The target was a Toprim domain-containing protein from Bacteroidales.

Target sequence: MELRNRFFKGCIPPKDISLKHNGSDVCAVFEGFMDYLSAMQLGIIASDQLVLNSVSNVEMAVEALQGYERIECFLDNDEAGRRTFQRLHDCFGERVIDRSSLYADHKDLNEFLLSKNAGNNV

Starting binder sequence: SSEIEEELAKLAEQMNGLIEELLKIIDEQKKNKKNGKKEDIEKLNKKFIKLLKKLNKVYKKYKKLQEELDEEEEEDEEDEDDEDEDN

Computed backbone of the complex, before any changes:
Amino acid sequence: MELRNRFFKGCIPPKDISLKHNGSDVCAVFEGFMDYLSAMQLGIIASDQLVLNSVSNVEMAVEALQGYERIECFLDNDEAGRRTFQRLHDCFGERVIDRSSLYADHKDLNEFLLSKNAGNNV
Amino acid sequence: SSEIEEELAKLAEQMNGLIEELLKIIDEQKKNKKNGKKEDIEKLNKKFIKLLKKLNKVYKKYKKLQEELDEEEEEDEEDEDDEDEDN
């Protein structure tokens, strides 16, 4: 069963990337849709957005990212995320910026957001 | 099995509903940025976090159940070794 929203249609099962155009020369890249939703809540992204949905979709992302002057990566702090970042850096060089230090002590952006709201009221 | 598939469908419908609610909150938050209404912003933030946590739980259940279905299908394929389809 797929999700009905067009942006999230490829998320489960994770068979395609999701891309939202906002007229920007910059694209933010997220590993999963939970990370994307977390970034929107944090209000940290105004550029175009790409969600991989699976690191196995990185080659589709390479195709989609060709025209951007800067690519900002919000990937997981694990081996697969680092390999995915390296693949994008191999393709685009210094246009690819690693933003994972924002959540250095957490696996991903979603975990970071939830930890900031961990308390008796959440 | 059809039981697993029915449960996957239920979980996907729950996720669809939660995602729609989360996206509506994001749109409402965009409108409130220009207003600066602090109480409304905090209320929306708390609601977003609550729904996001629920979505996370439903998604974990979905992934686990999908893995169970995938394993079940692999076992069926091993038992049905069909070599008549070699075109």
């Amino acid at each position: 069963m797929e999700l009905r929203n067009r942006f999230f249609k490829g998320c489960i099962p994770p068979k395609d990337i999701s891309l939202k155009h906002n007229g920007s020369d910059v694209c933010a890249v997220f590993e999963g849709f939970m990370d994307y939703l977390s970034a929107m809540q944090l209000g940290i992204i105004a550029s175009d957005q790409l969600v991989l949905n699976s690191v196995s979709n990185v080659e589709m992302a390479v195709e989609a990212l060709q025209g951007y002057e800067r690519i900002e990566c919000f990937l997981d702090n694990d081996e697969a995320g680092r390999r995915t970042f390296q693949r994008l850096h191999d393709c685009f060089g210094e246009r690819v910026i690693d933003r994972s230090s924002l959540y250095a002590d957490h696996k991903d952006l979603n975990e970071f957001l939830l930890s900031k709201n961990a308390g008796n009221n959440v | 099995s059809s039981e697993i598939e029915e449960e996957l469908a239920k979980l996907a419908e729950q996720m669809n509903g939660l995602i729609e609610e989360l996206l509506k909150i994001i749109d409402e938050q965009k409108k409130n940025k220009k207003n600066g209404k602090k109480e409304d912003i905090e209320k929306l933030n708390k609601k977003f976090i609550k729904l996001l946590k629920k979505l996370n739980k439903v998604y974990k259940k979905y992934k686990k159940l999908q893995e169970e279905l995938d394993e079940e299908e692999e076992e069926d394929e091993e038992d049905e070794d069909d070599e008549d389809e070699d075109n």

All structures and outcomes below are model predictions, and none has been checked by experiment.

## Mutant 1: E20→D and F48→K

The starting binder served as the first template, the best design so far against which a mutant was compared. Its E20, in helix 1, formed a salt bridge with target R4, and F48, in helix 2, rested against target L37 and Q41. Computationally, the double mutant bound far less favorably than the template and was dropped.

D20 had no stable contact, K48 hydrogen-bonded to Q41 but left L37, and the binder shifted on the target. A shorter acid and a charged replacement for an aromatic ring could each have contributed.

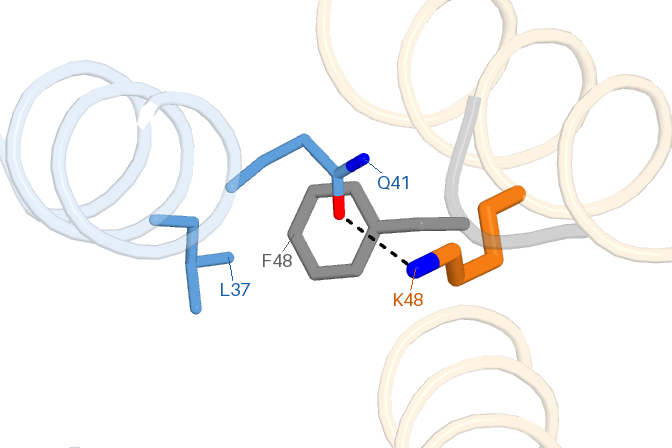
F48→K with target L37 and Q41; in the close-ups, the old side chain is gray, the new one orange and target residues blue. Here and below, any dashes link polar atoms that lie close in one sampled model; the text follows the consensus of the predictions, so the two can differ.

## Mutant 2: E13→K and L52→Q

Binder E13, in helix 1, also paired with target R4, while L52, in helix 2, lay against target M34 and L37. The sequence containing both substitutions was predicted to bind much more loosely, so the template stayed.

K13 lost the salt bridge, and Q52 turned toward target N110 and L114, hydrogen-bonding to the former. That bond probably could not make up for a reversed charge and the loss of hydrophobic packing, whose effects were not separated.

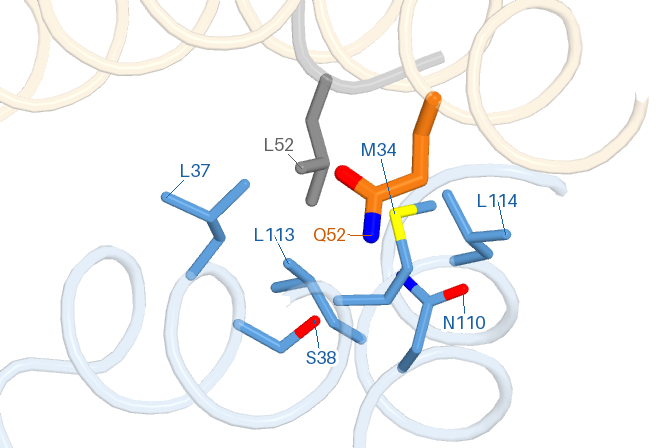
L52→Q with target M34, L37, S38, N110, L113 and L114.

## Mutant 3: K53→R and N56→L

In binder helix 2, K53 touched target L114, and N56 contacted target M34 and hydrogen-bonded to N110. Predicted affinity increased following these substitutions, and the mutant became the template.

R53 hydrogen-bonded to the backbone of target L114 and N117 and reached N121. L56 gave up the bond to N110 but stayed on M34. Leucine plausibly suited the nonpolar methionine better and also favors helices more than asparagine does, but the gain belonged to the pair.

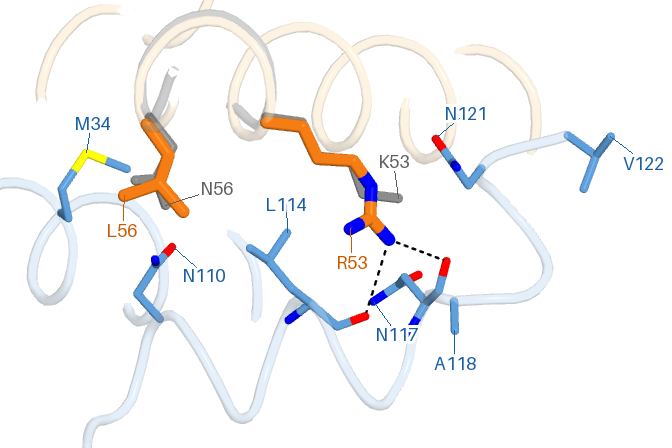
K53→R and N56→L with target M34, N110, L114, N117, A118, N121 and V122.

## Mutant 4: L23→E

In this template, L23 of binder helix 1 leaned against target R4. The prediction for L23→E was an improvement over the template, and the substitution was carried forward.

E23 accepted a hydrogen bond from target Y36. Nearby, binder I19 and L22 settled against target L37, and A12 met target F8. A carboxylate likely suited this spot, near an arginine and a tyrosine hydroxyl, better than leucine did, and the adjusted packing may have helped.

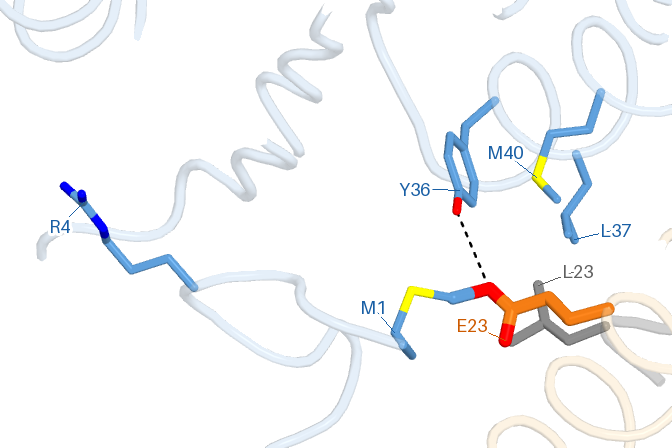
L23→E with target M1, R4, Y36, L37 and M40.

## Mutant 5: N16→Q and I49→M

Binder N16, in helix 1, touched target F8 and hydrogen-bonded to its backbone. I49, in helix 2, sat against target L113 and N117. In the model, the combined change enhanced affinity, and this mutant became the template.

Q16 hydrogen-bonded to the backbone of target N5, F7 and F8 and lay along R6, while M49 kept the partners of I49. Glutamine's extra methylene probably let its amide engage more of the target loop, although M49 may have shared in the gain.

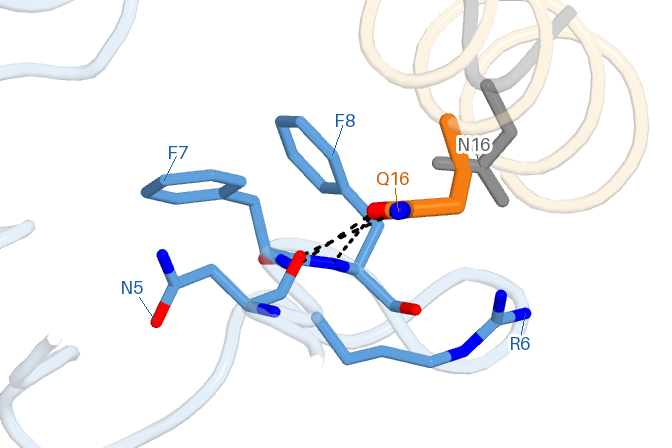
N16→Q with target N5, R6, F7 and F8.

## Mutant 6: E85→A

E85, in the binder's acidic C-terminal tail, had no lasting contact with the target. In the E85→A mutant, predicted recognition of the target was about equal to that of the template, which was retained.

A85 also stayed clear of the target, presumably explaining the indifference. Binder L8 and Y62 lost their contacts with target C11 without evident cost.

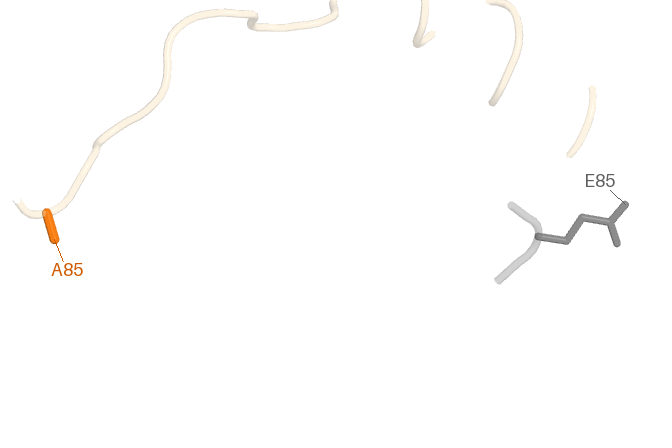
E85→A, with the old binder overlaid on the new pose and no target residue near enough to draw.

## Mutant 7: Q66→K

Q66, in binder helix 2, only grazed target C11 and P13. Computationally, the binder carrying Q66→K bound unfavorably compared with the template and was set aside.

K66 made no stable contact. In helix 1, binder L8 left target C11, and A12 and M15 left target F8, with A12 moving to target I12. Lysine may have disturbed the fit against this loop, but the faint original contacts offered little explanation.

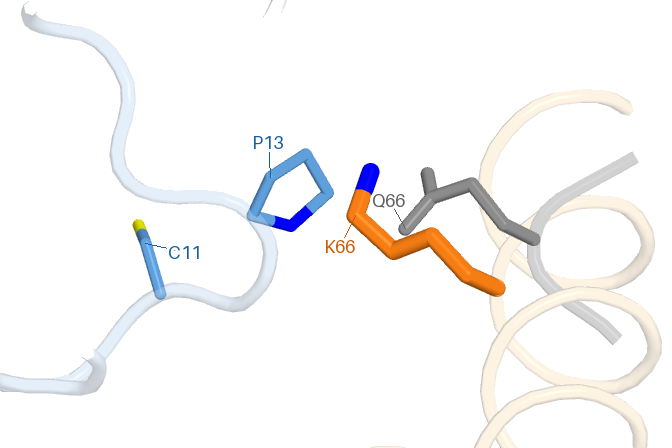
Q66→K with target C11 and P13.

## Mutant 8: L52→A

Binder L52 still lay against target M34 and L37. The sequence containing L52→A was expected to bind far more loosely, and leucine was kept.

A52 merely brushed M34, and binder Q16 lost part of its hold on the target loop. A methyl group probably left the hydrophobic patch underfilled. This single substitution also suggested that losing leucine had mattered in mutant 2.

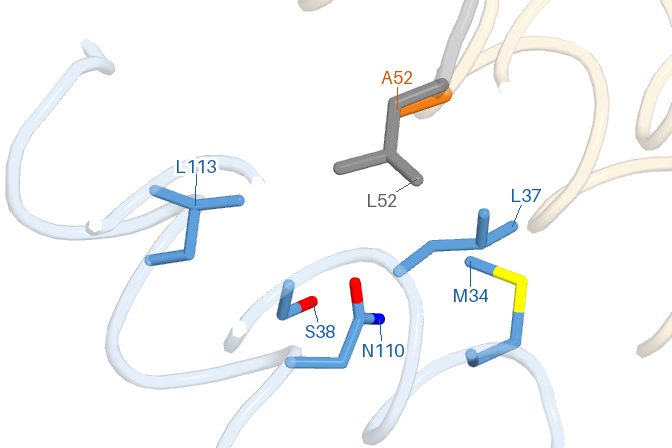
L52→A with target M34, L37, S38, N110 and L113.

## Mutant 9: L8→M

L8, early in binder helix 1, contacted target C11. Modelled affinity decreased following L8→M, so the template was unchanged.

M8 found no stable partner. The more flexible side chain may have fitted less well, but mutant 6 had lost the same C11 contact harmlessly, so that loss alone did not explain the decline.

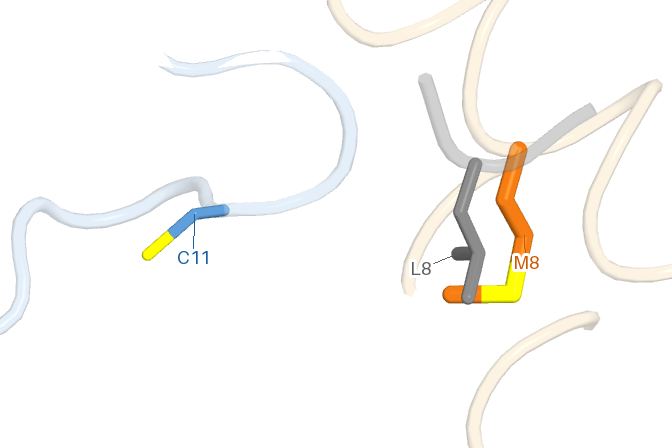
L8→M with target C11.

## Mutant 10: N45→S and D84→L

Binder N45, in helix 2, hydrogen-bonded to target Q41, while D84 in the tail had no steady partner. The prediction showed no real departure from the template, and neither substitution was kept.

S45 preserved the hydrogen bond, binder I26 gained a contact with Q41, and L84 remained off the target. A serine hydroxyl apparently could stand in for the amide.

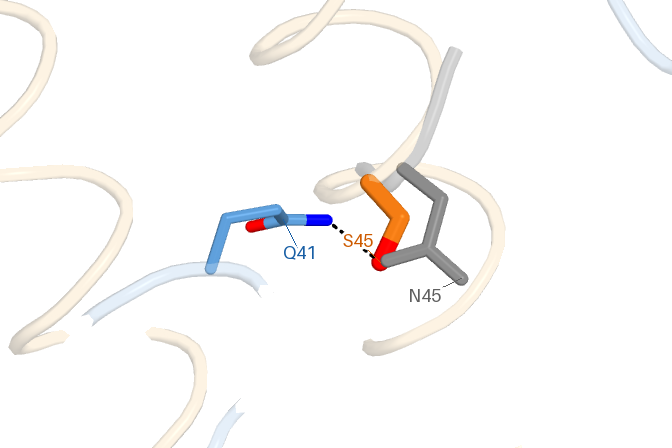
N45→S with target Q41.

## Mutant 11: E83→L

E83 was another binder tail residue without a persistent target contact. E83→L was computed to be roughly affinity-neutral and was not adopted.

L83 did not engage the target either. Added hydrophobicity presumably achieved nothing without a surface to bury it against.

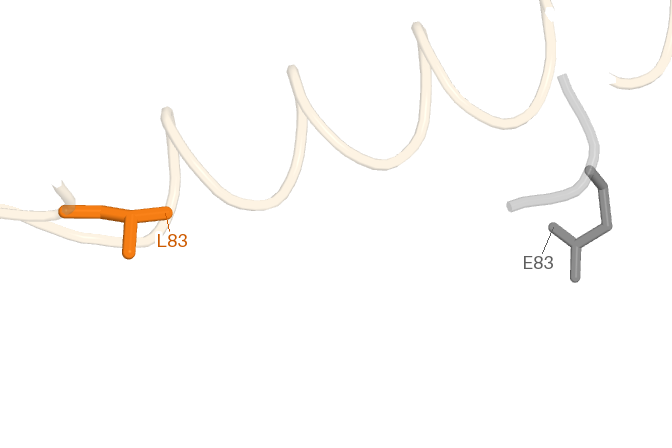
E83→L, with the old binder superimposed on the new pose and no target residue within drawing range.

## Mutant 12: E20→A and L55→Y

Binder E20 by now only skimmed target R6, and L55, in helix 2, nestled against target F33 and M34. In this mutant, predicted recognition was far poorer than in the template, which stayed in place.

A20 had no stable contact, and Y55 kept M34 but lost F33. Binder L8, A12 and Q16 also lost contacts with the target loop. Since E20 had been so lightly engaged, a poor fit of the bulky tyrosine was the likelier cause, though it was not tested alone.

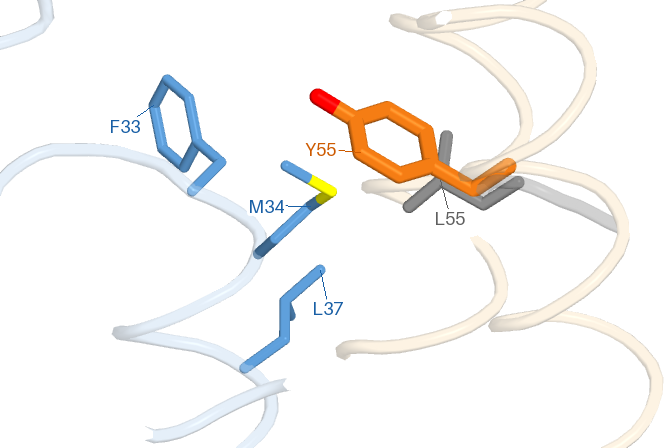
L55→Y with target F33, M34 and L37.

## Mutant 13: E20→D

Binder E20, with its marginal contact to target R6, was next changed alone. Computationally, the binder carrying E20→D bound comparably to the template, and glutamate was retained.

D20 grazed R6 in much the same way, so the length of the acid seemed unimportant. This cast suspicion on F48→K in mutant 1, with the caveat that E20 had still held a salt bridge in that earlier template.

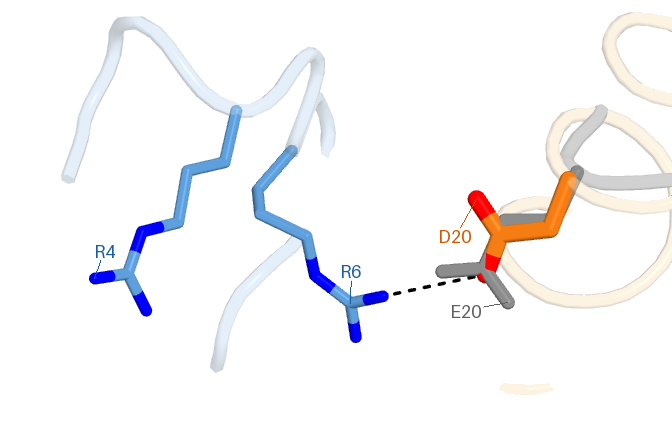
E20→D with target R4 and R6.

## Mutant 14: E23→H and K30→P

In binder helix 1, E23 rested against target Y36 and hydrogen-bonded to it, while K30 was just within reach of target M40. The sequence containing both substitutions was predicted to bind more loosely and was dropped.

H23 kept the bond to Y36 and also touched target R4, whereas P30 had no stable contact. Binder A12 and M15 moved from target F8 to I12. Either the loss of negative charge or proline's tendency to break helices could have been responsible.

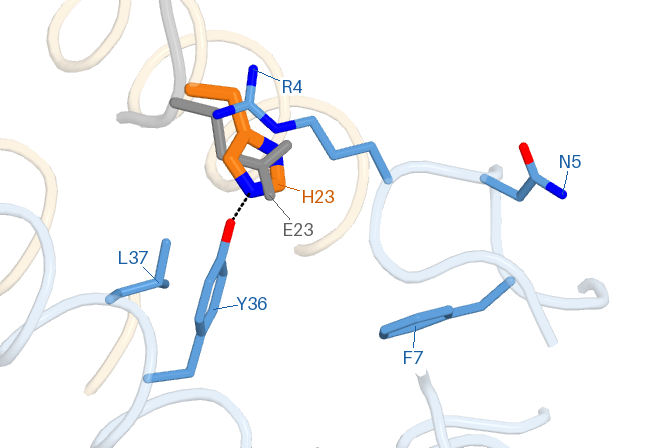
E23→H with target R4, N5, F7, Y36 and L37.

## Mutant 15: R53→L and Y59→F

In this template, binder R53 made only glancing contacts with target L114, N117, A118 and N120. Y59, further along helix 2, lay against target F33 and M34. Predicted affinity was essentially maintained after both substitutions, and the template stood.

L53 rested on L114, and F59 kept both of the tyrosine's partners. Neither the charge at 53 nor the hydroxyl at 59 appeared essential.

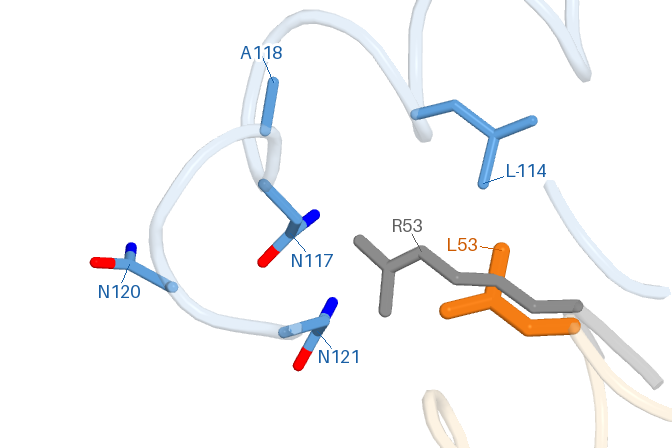
R53→L with target L114, N117, A118, N120 and N121.

## Mutant 16: R53→K

Binder R53, loosely associated with target L114 and its neighbors, was returned to the starting lysine. The prediction showed no appreciable departure from the template, so arginine remained.

K53 lay against L114, and binder E23 gained a salt bridge with target K20. Since arginine was dispensable here, N56→L had probably supplied the gain in mutant 3, although the template had changed in between.

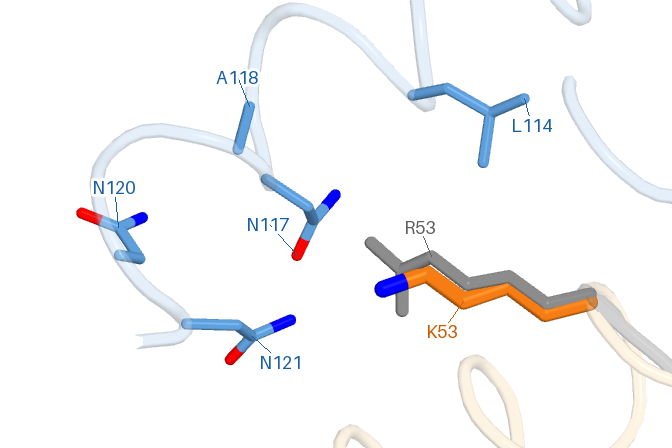
R53→K with target L114, N117, A118, N120 and N121.

## Mutant 17: F48→T and R53→M

Binder F48 covered target L37 and Q41, while R53 had its light contacts around target L114. Together, these substitutions reduced modelled affinity and were not kept.

T48 hydrogen-bonded to Q41 but no longer reached L37, and M53 only brushed L114. Binder L52 lost target M34, and Q29 lost its bond to Q41. Given the tolerance at 53, removal of the ring was the likelier cause. As in mutant 1, a hydrogen bond seemed a poor exchange for aromatic packing.

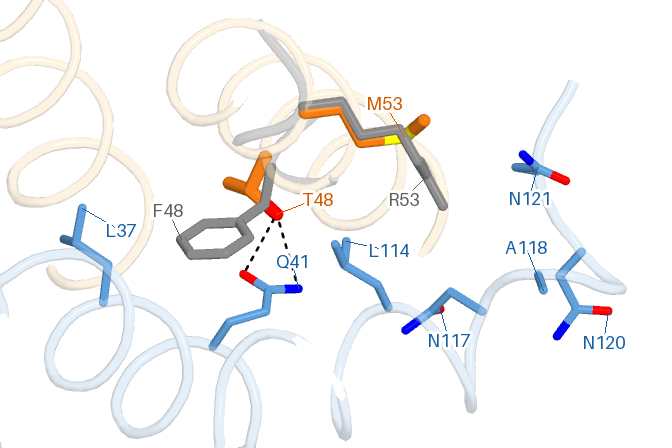
F48→T and R53→M with target L37, Q41, L114, N117, A118, N120 and N121.

## Mutant 18: L22→M

L22, in binder helix 1, sat against target L37. In the L22→M mutant, computed recognition was poorer than in the template, and leucine stayed.

M22 still touched L37, but binder L8, M15 and Q16 lost contacts with target C11, F8 and R6, respectively. Replacing a branched side chain with a longer, flexible one may have reseated the helix, although the local contacts did not show why.

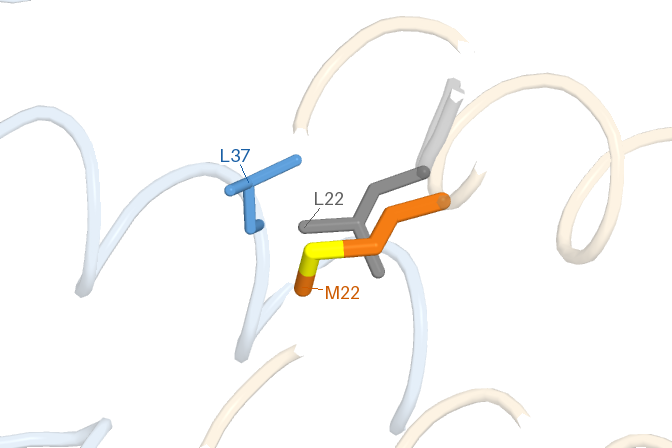
L22→M with target L37.

## Final design and target preferences

The best design was mutant 5, which carried N16→Q, L23→E, I49→M, K53→R and N56→L. It was predicted to bind far better than the starting binder, with a confidently modelled interface.

Final binder sequence: SSEIEEELAKLAEQMQGLIEELEKIIDEQKKNKKNGKKEDIEKLNKKFMKLLRKLLKVYKKYKKLQEELDEEEEEDEEDEDDEDEDN

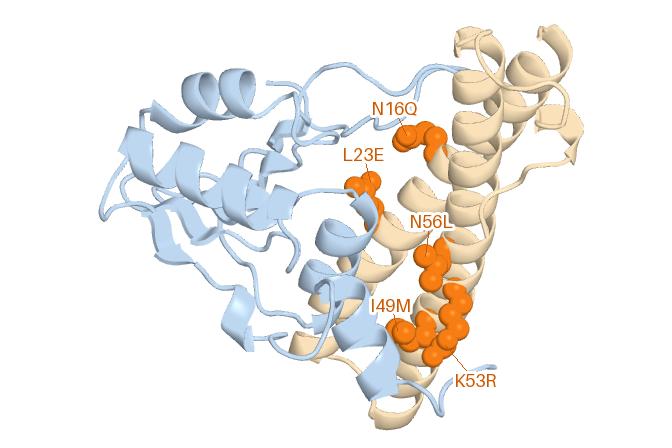
The whole final complex, with the target pale blue, the binder pale orange and side chains that differ from the start as orange spheres.

The predictions favored hydrophobic coverage of target F33, M34 and L37 by binder I19, L22, F48, L52, L55, L56 and Y59. The clearest single case was leucine at 52. Leucine was also preferred to methionine at 22, and at 8 beside the target loop. Paired substitutions pointed to aromatic side chains at 48 and 59 and leucine at 55 and 56.

Around this core, the predictions favored polar groups with well-placed partners: glutamate at binder position 23 for target Y36, and probably glutamine at 16 for the backbone of the target's N5–F8 loop. Asparagine or serine at binder position 45 could hydrogen-bond to target Q41. Binder position 53 accepted arginine, lysine or leucine, and the tested substitutions at 83–85 made little difference.

The predictions argued against small or polar replacements at binder positions 48 and 52, even when these added a hydrogen bond, and against lysine at 66. Tyrosine at 55 and proline at 30 were also suspect, though each was tried only alongside another substitution.